User: The binder covers a largely helical surface, with a few adjoining loops, on a YbaB/EbfC family nucleoid-associated protein from Streptomyces shenzhenensis.

Target: MPSDTTPDIQQLFQQTRAMQEGFNRLQQELGNRTFEASAGGLVTVVTDTSGSLLDVTFASEAADTSLDRLAELIVSAAADAGAAARHAAEERLTPLIKLFNPNNQS

Starting binder, a 76-residue minibinder: MEEEERRRARGAYDDGYEERVLESVREGIDNILEQFIKSISPDSSDDADDEIRELYKELEETYDQMASFVKFIFKA

Structure prediction before any mutation:
Amino acid sequence: MPSDTTPDIQQLFQQTRAMQEGFNRLQQELGNRTFEASAGGLVTVVTDTSGSLLDVTFASEAADTSLDRLAELIVSAAADAGAAARHAAEERLTPLIKLFNPNNQS
Amino acid sequence: MEEEERRRARGAYDDGYEERVLESVREGIDNILEQFIKSISPDSSDDADDEIRELYKELEETYDQMASFVKFIFKA
């Protein structure tokens, strides 16, 4: 059938559109997402998907805590939020890679 | 020194994942283009040239957008 030999180009454009849609969905999901973690019951950190700090907040008890300890807690909370961000990004990127490269899944 | 150690700690998960993602996407795009070029009859070159250019443009735009976003996520 002549049309069967032609679907390859239509199939390739359709595959390209699916890849664009998958990326758009990924960008919408991850690009606006935030990740929150707390440490020591005193510090809460919010990051974006890249792990960049967006906010740091303290419990009222933080006023009785040394600056060195609070700094340690901020670092710890930021590491946890960044790890969650990295995990979410990998979880969403893995199926998108499969969409881009379905025959080379190794 | 402390800055480098903190950077390394934040990026200690899988330093090669970003590179593998970008490489895999590039390979997938190149494979699509190769399959399309192989499917084209030599006798249909004029129309095929326009379709190849359009497909290539869309794939490269998709790659560029994805690469920029992946680099932002992982701050390579």

Reply: All structures and binding effects here come from computation, not measurement. Each candidate carries substitutions in the binder and is compared with the parent, the best design so far.

User: Binder Phe69 rests against target Phe23, Leu26, Gln27, Leu30 and Gly31. Could Phe69Asn give a tighter hold?

Reply: No, the predicted hold is looser. No reliable pose emerges, but small, polar asparagine probably covers this greasy patch poorly.

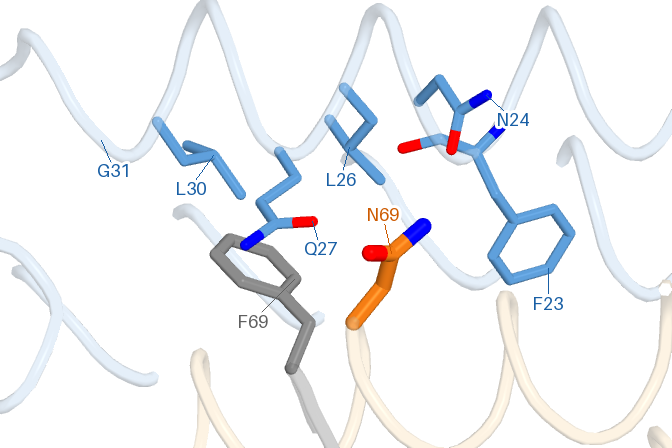
Phe69Asn near target Phe23, Leu26 and Leu30, with the old side chain gray, the new one orange and target residues blue. Each close-up shows one of several predicted models, with close polar atoms joined by dashes; the text follows the consensus of the predictions, so the two can differ.

User: Binder Ser39 grazes target Asp8. If we combine Ser39Arg with Phe69Asn, do we lose affinity?

Reply: Yes, predicted affinity falls sharply, and the pose is uncertain. This fares worse than Phe69Asn alone, suggesting that arginine adds a cost.

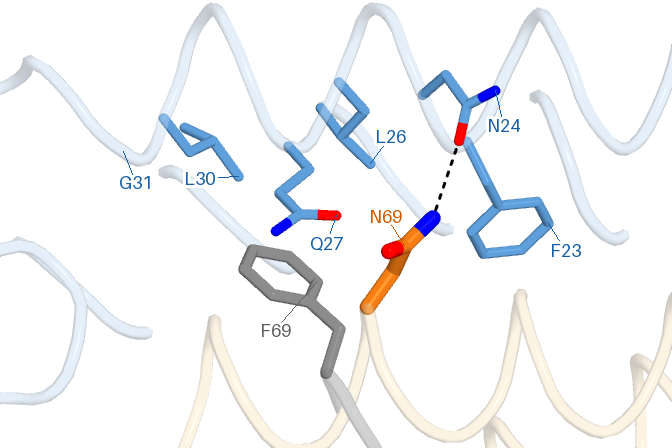
Phe69Asn with target Phe23, Gln27 and Leu30.

User: Binder Phe74 lies against target Arg86 and Leu93. Is Phe74Lys a good or bad idea?

Reply: Bad idea; modelled binding drops, with no dependable pose. Lysine plausibly sacrifices nonpolar packing while bringing positive charge near Arg86.

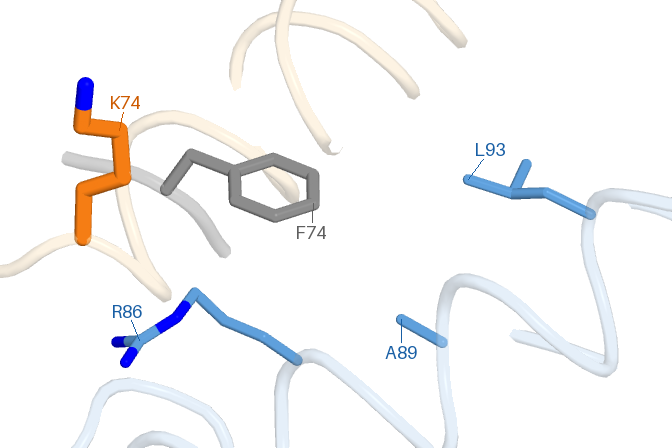
Phe74Lys with target Arg86, Ala89 and Leu93.

User: Asp14, in a binder loop, brushes target Glu90. Is Asp14Glu likely to harm binding?

Reply: No, it is predicted to be neutral. The longer side chain forms a salt bridge with target Arg86, perhaps too exposed to water to help. The parent stays.

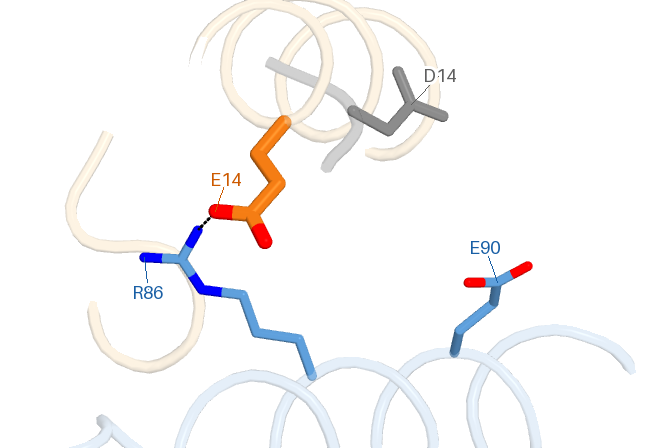
Asp14Glu with target Arg86 and Glu90.

User: Back to the binder's Phe69, on the patch around target Phe23 and Leu30. Which way, if any, would Phe69Ile move binding?

Reply: Downward, the model says, without a trustworthy pose. Isoleucine is nonpolar too, so the ring's size and flat shape probably matter.

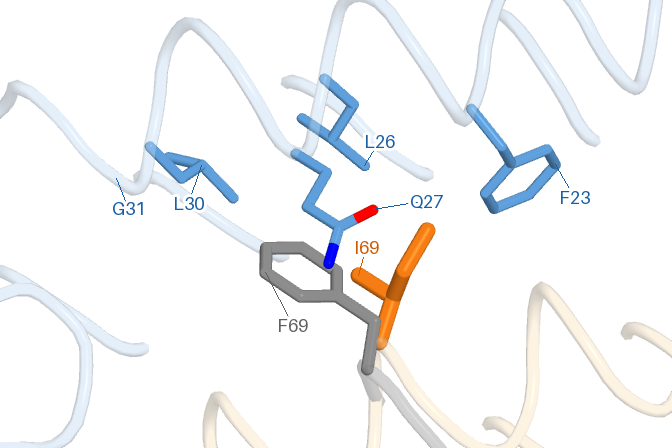
Phe69Ile with target Phe23, Leu26 and Leu30.

User: Binder Tyr17 packs against target Glu90 and hydrogen-bonds to its backbone and to Thr94. Could Tyr17His tighten the hold?

Reply: No, a looser hold is expected. The pose is unresolved, though histidine may be too short to preserve both bonds.

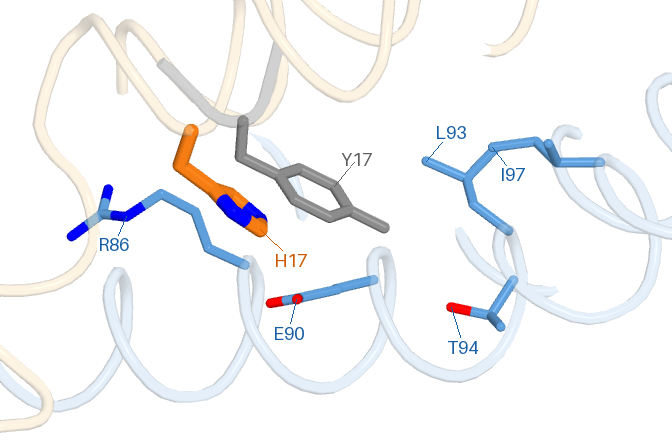
Tyr17His with target Glu90 and Thr94.

User: Binder Phe36 sits on target Ile9 and Leu12. If we make Phe36Leu, do we lose affinity?

Reply: No, we gain predicted affinity, and this becomes the parent. Leucine keeps only Leu12, while binder Gln35 picks up target Leu12 and binder Glu51 reaches target Phe13. The smaller side chain may let its neighbours settle closer.

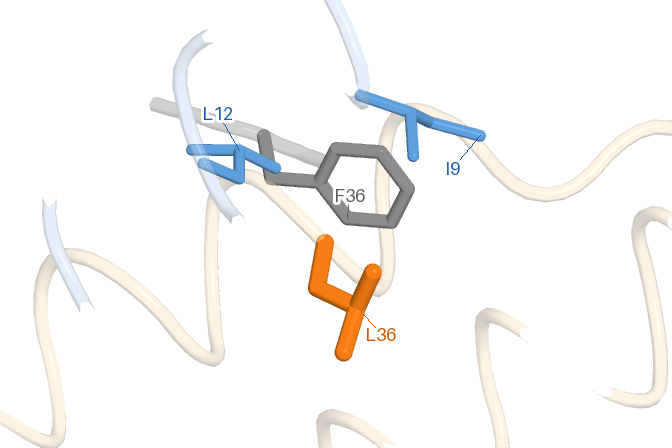
Phe36Leu with target Ile9 and Leu12.

User: Binder Gly28 hardly meets target Phe100 and Asn101. Is Gly28Ile a good or bad idea?

Reply: Good idea; computed affinity rises, so it carries forward. Isoleucine contacts target Met19, Ile97, Phe100 and Asn101, apparently filling a mostly hydrophobic gap, and may also steady the helix. Binder Val25, Glu51 and Gln65 lose contacts along the way.

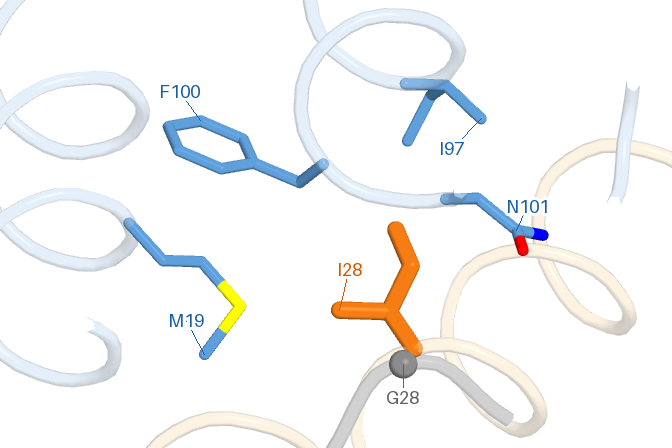
Gly28Ile with target Met19, Ile97, Phe100 and Asn101.

User: Binder Ser39 now skims target Pro7, and binder Phe69 covers target Leu26, Gln27 and Leu30. Is Ser39Glu with Phe69Arg likely to be harmful?

Reply: Yes, the prediction is severe harm, with no convincing pose. Charges may suit these largely nonpolar surroundings poorly, but the two effects cannot be separated.

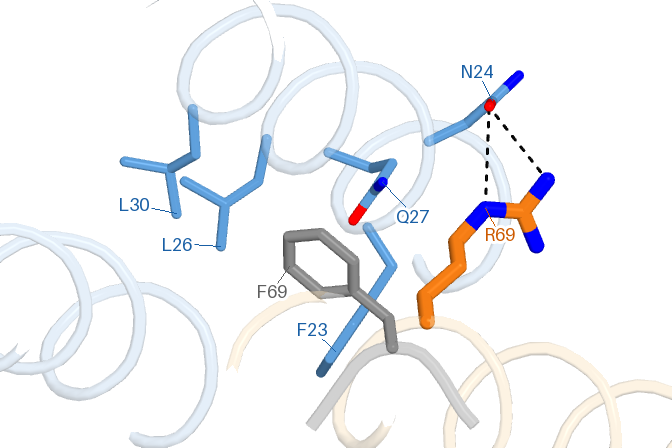
Phe69Arg with target Leu26, Gln27 and Leu30.

User: Binder Ile73 touches target Thr49, and binder Ser39 still skims Pro7. Where would Ser39Leu with Ile73Leu move binding?

Reply: Upward in the prediction, and both enter the parent. Leu39 lies on target Asp8 and Ile9, while Leu73 keeps Thr49 and adds target Leu30, Ala89 and Leu93. More buried nonpolar surface is the likely reason, though either substitution could be responsible.

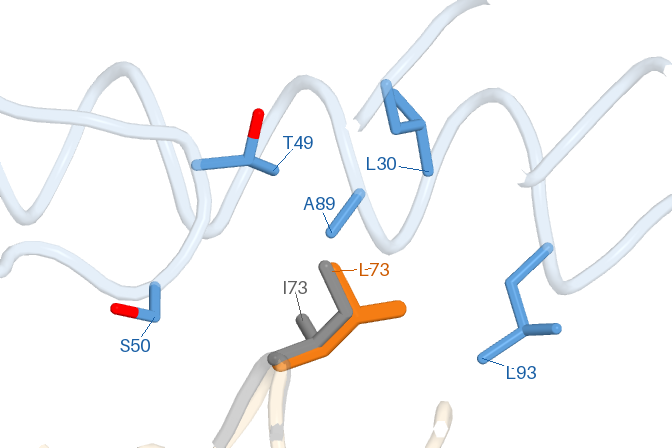
Ile73Leu with target Leu30, Thr49, Ala89 and Leu93.

User: Binder Tyr13 just brushes target Arg86, and binder Leu73 nestles among target Leu30, Thr49, Ala89 and Leu93. Could Tyr13Asp with Leu73Ser tighten the hold?

Reply: No, the modelled hold loosens. Asp13 finds no lasting partner, and Ser73 only grazes target Thr49, Ser50 and Ala89. Binder Val70 reaches target Leu93, but emptying the pocket plausibly costs more; Asp13 may also contribute.

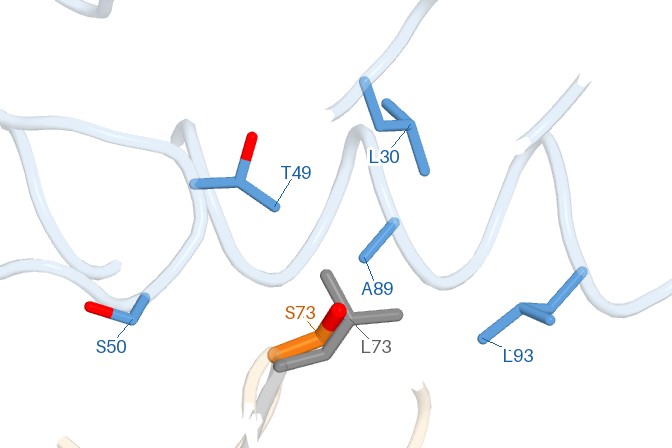
Leu73Ser with target Leu30, Thr49, Ala89 and Leu93.

User: Binder Leu55 contacts target Leu12, Phe13 and Thr16. Binder Glu58 forms a salt bridge with target Arg17 and a hydrogen bond with Gln20. Do we lose affinity with Leu55Val and Glu58Leu?

Reply: No, predicted affinity is kept, and so is the parent. Val55 retains Leu12 and Phe13, while Leu58 lies along Phe13, Thr16 and Arg17. That packing may offset the lost polar bonds, which include binder Thr62's bond to target Gln20.

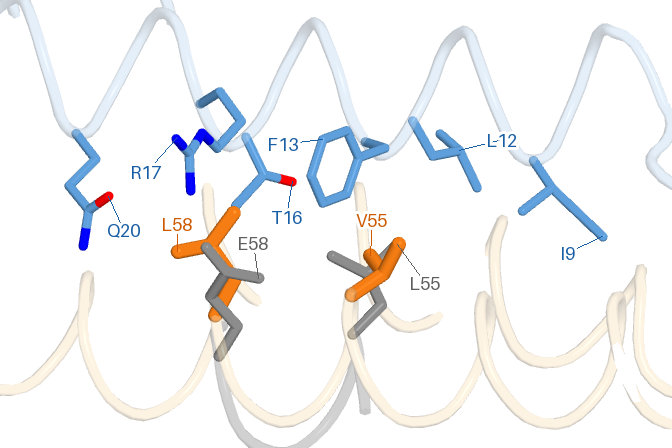
Leu55Val and Glu58Leu with target Leu12, Phe13, Thr16, Arg17 and Gln20.

User: Binder Phe74 now spans target Arg86, Ala89, Glu90 and Leu93. Is Phe74Gln a good or bad idea?

Reply: Bad idea; computed binding drops steeply. Glutamine scarcely reaches Arg86, and binder Leu39, Glu58 and Lys75 lose contacts too. Since neutral glutamine and charged lysine both fare poorly, the missing ring is the likely common cause.

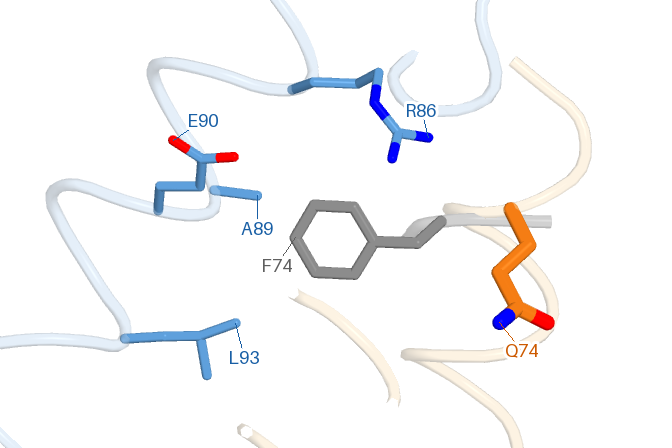
Phe74Gln with target Arg86, Ala89, Glu90 and Leu93.

User: Binder Leu55 still covers target Leu12, Phe13 and Thr16, with binder Glu58 bonded to target Arg17 and Gln20. Is Leu55Gln with Glu58Gln likely to be harmful?

Reply: Yes, harm is predicted. Gln55 keeps only Phe13, and Gln58 just brushes Gln20. Unlike the valine and leucine pair, these seem to give up the salt bridge without replacement packing.

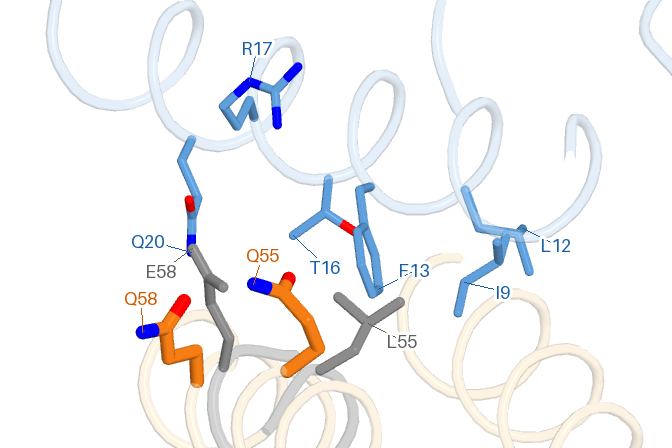
Leu55Gln and Glu58Gln with target Leu12, Phe13, Arg17 and Gln20.

User: In this parent, binder Tyr17 leans on target Glu90 and hydrogen-bonds to Thr94. Which way would Tyr17His move binding here?

Reply: Downward again, as modelled. Histidine touches and hydrogen-bonds to Glu90 but misses Thr94, and binder Val21 leaves target Ile97. Despite new contacts from binder Ser24 and Asn31, tyrosine's reach appears to matter.

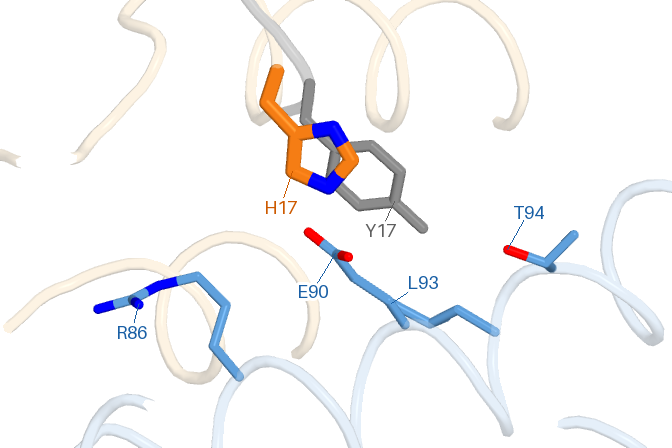
Tyr17His with target Glu90, Leu93 and Thr94.

User: Binder Asn31 makes glancing contact with target Pro102. Could Asn31Lys tighten the hold?

Reply: No, the predicted hold stays similar, and the parent stands. Lysine has no stable partner and probably faces solvent, though binder Ile28 regains contact with target Met19.

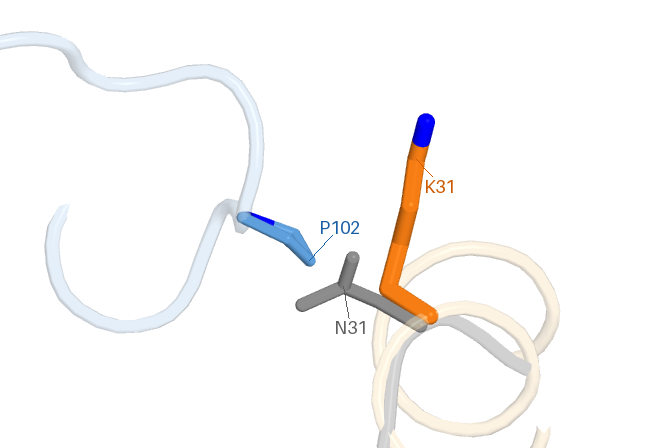
Asn31Lys with target Pro102.

User: Binder Tyr13 grazes target Arg86, while binder Tyr17 engages target Glu90 and Thr94. If we make Tyr13Glu and Tyr17Pro, do we lose affinity?

Reply: Yes, predicted affinity plunges. Glu13 makes no sustained contact, Pro17 hardly reaches Glu90, and binder Val21 and Phe74 lose target Ile97 and Ala89, respectively. Proline cannot replace tyrosine's hydrogen bond and may distort the helix, though Glu13 could share the blame.

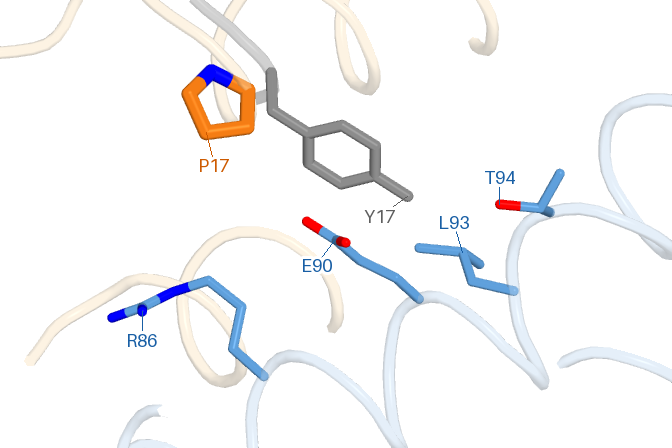
Tyr17Pro with target Arg86, Glu90 and Thr94.

User: Which design comes out best overall?

Reply: The one carrying Gly28Ile, Phe36Leu, Ser39Leu and Ile73Leu. It is predicted to bind far better than the starting binder, with a confidently modelled interface.

Final binder: MEEEERRRARGAYDDGYEERVLESVREIIDNILEQLIKLISPDSSDDADDEIRELYKELEETYDQMASFVKFLFKA

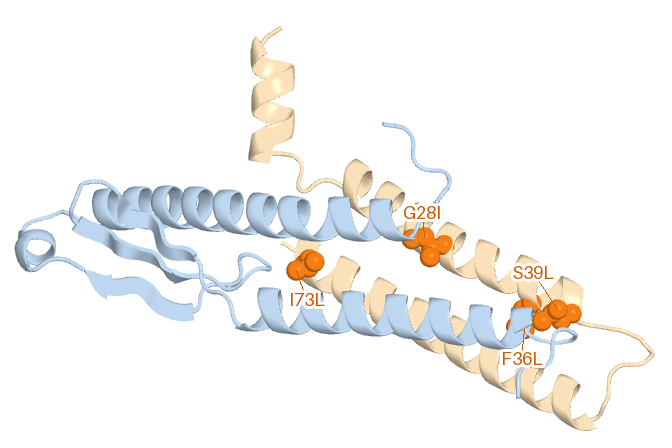
The final complex, with the target pale blue, the binder pale orange and side chains that differ from the start as orange spheres.

User: What does this target want from a binder?

Reply: The predictions favor well-fitted nonpolar side chains along two binder helices. On one, Ile28 fills the space by target Ile97 and Phe100, and leucine outperforms phenylalanine at 36, against target Leu12. On the other, Phe69 covers target Phe23 and Leu30, and Phe74 spans target Arg86 to Leu93; both seem to need their rings. Leu39, by target Ile9, and Leu73, between target Leu30 and Leu93, are favored as a pair.

Polar contacts have a place too. Binder Tyr17 is preferred for reaching target Thr94. Binder Leu55 and Glu58 combine packing with a salt bridge to target Arg17, though a valine and leucine pair does about as well. The substitutions at peripheral binder positions 14 and 31 change little.

The predictions argue against polar replacements at binder positions 69 and 74, isoleucine at 69, histidine at 17 and paired glutamines at 55 and 58. Charge at 39, serine at 73, proline at 17 and acidic residues at 13 also look unfavorable, though each appears only alongside another substitution.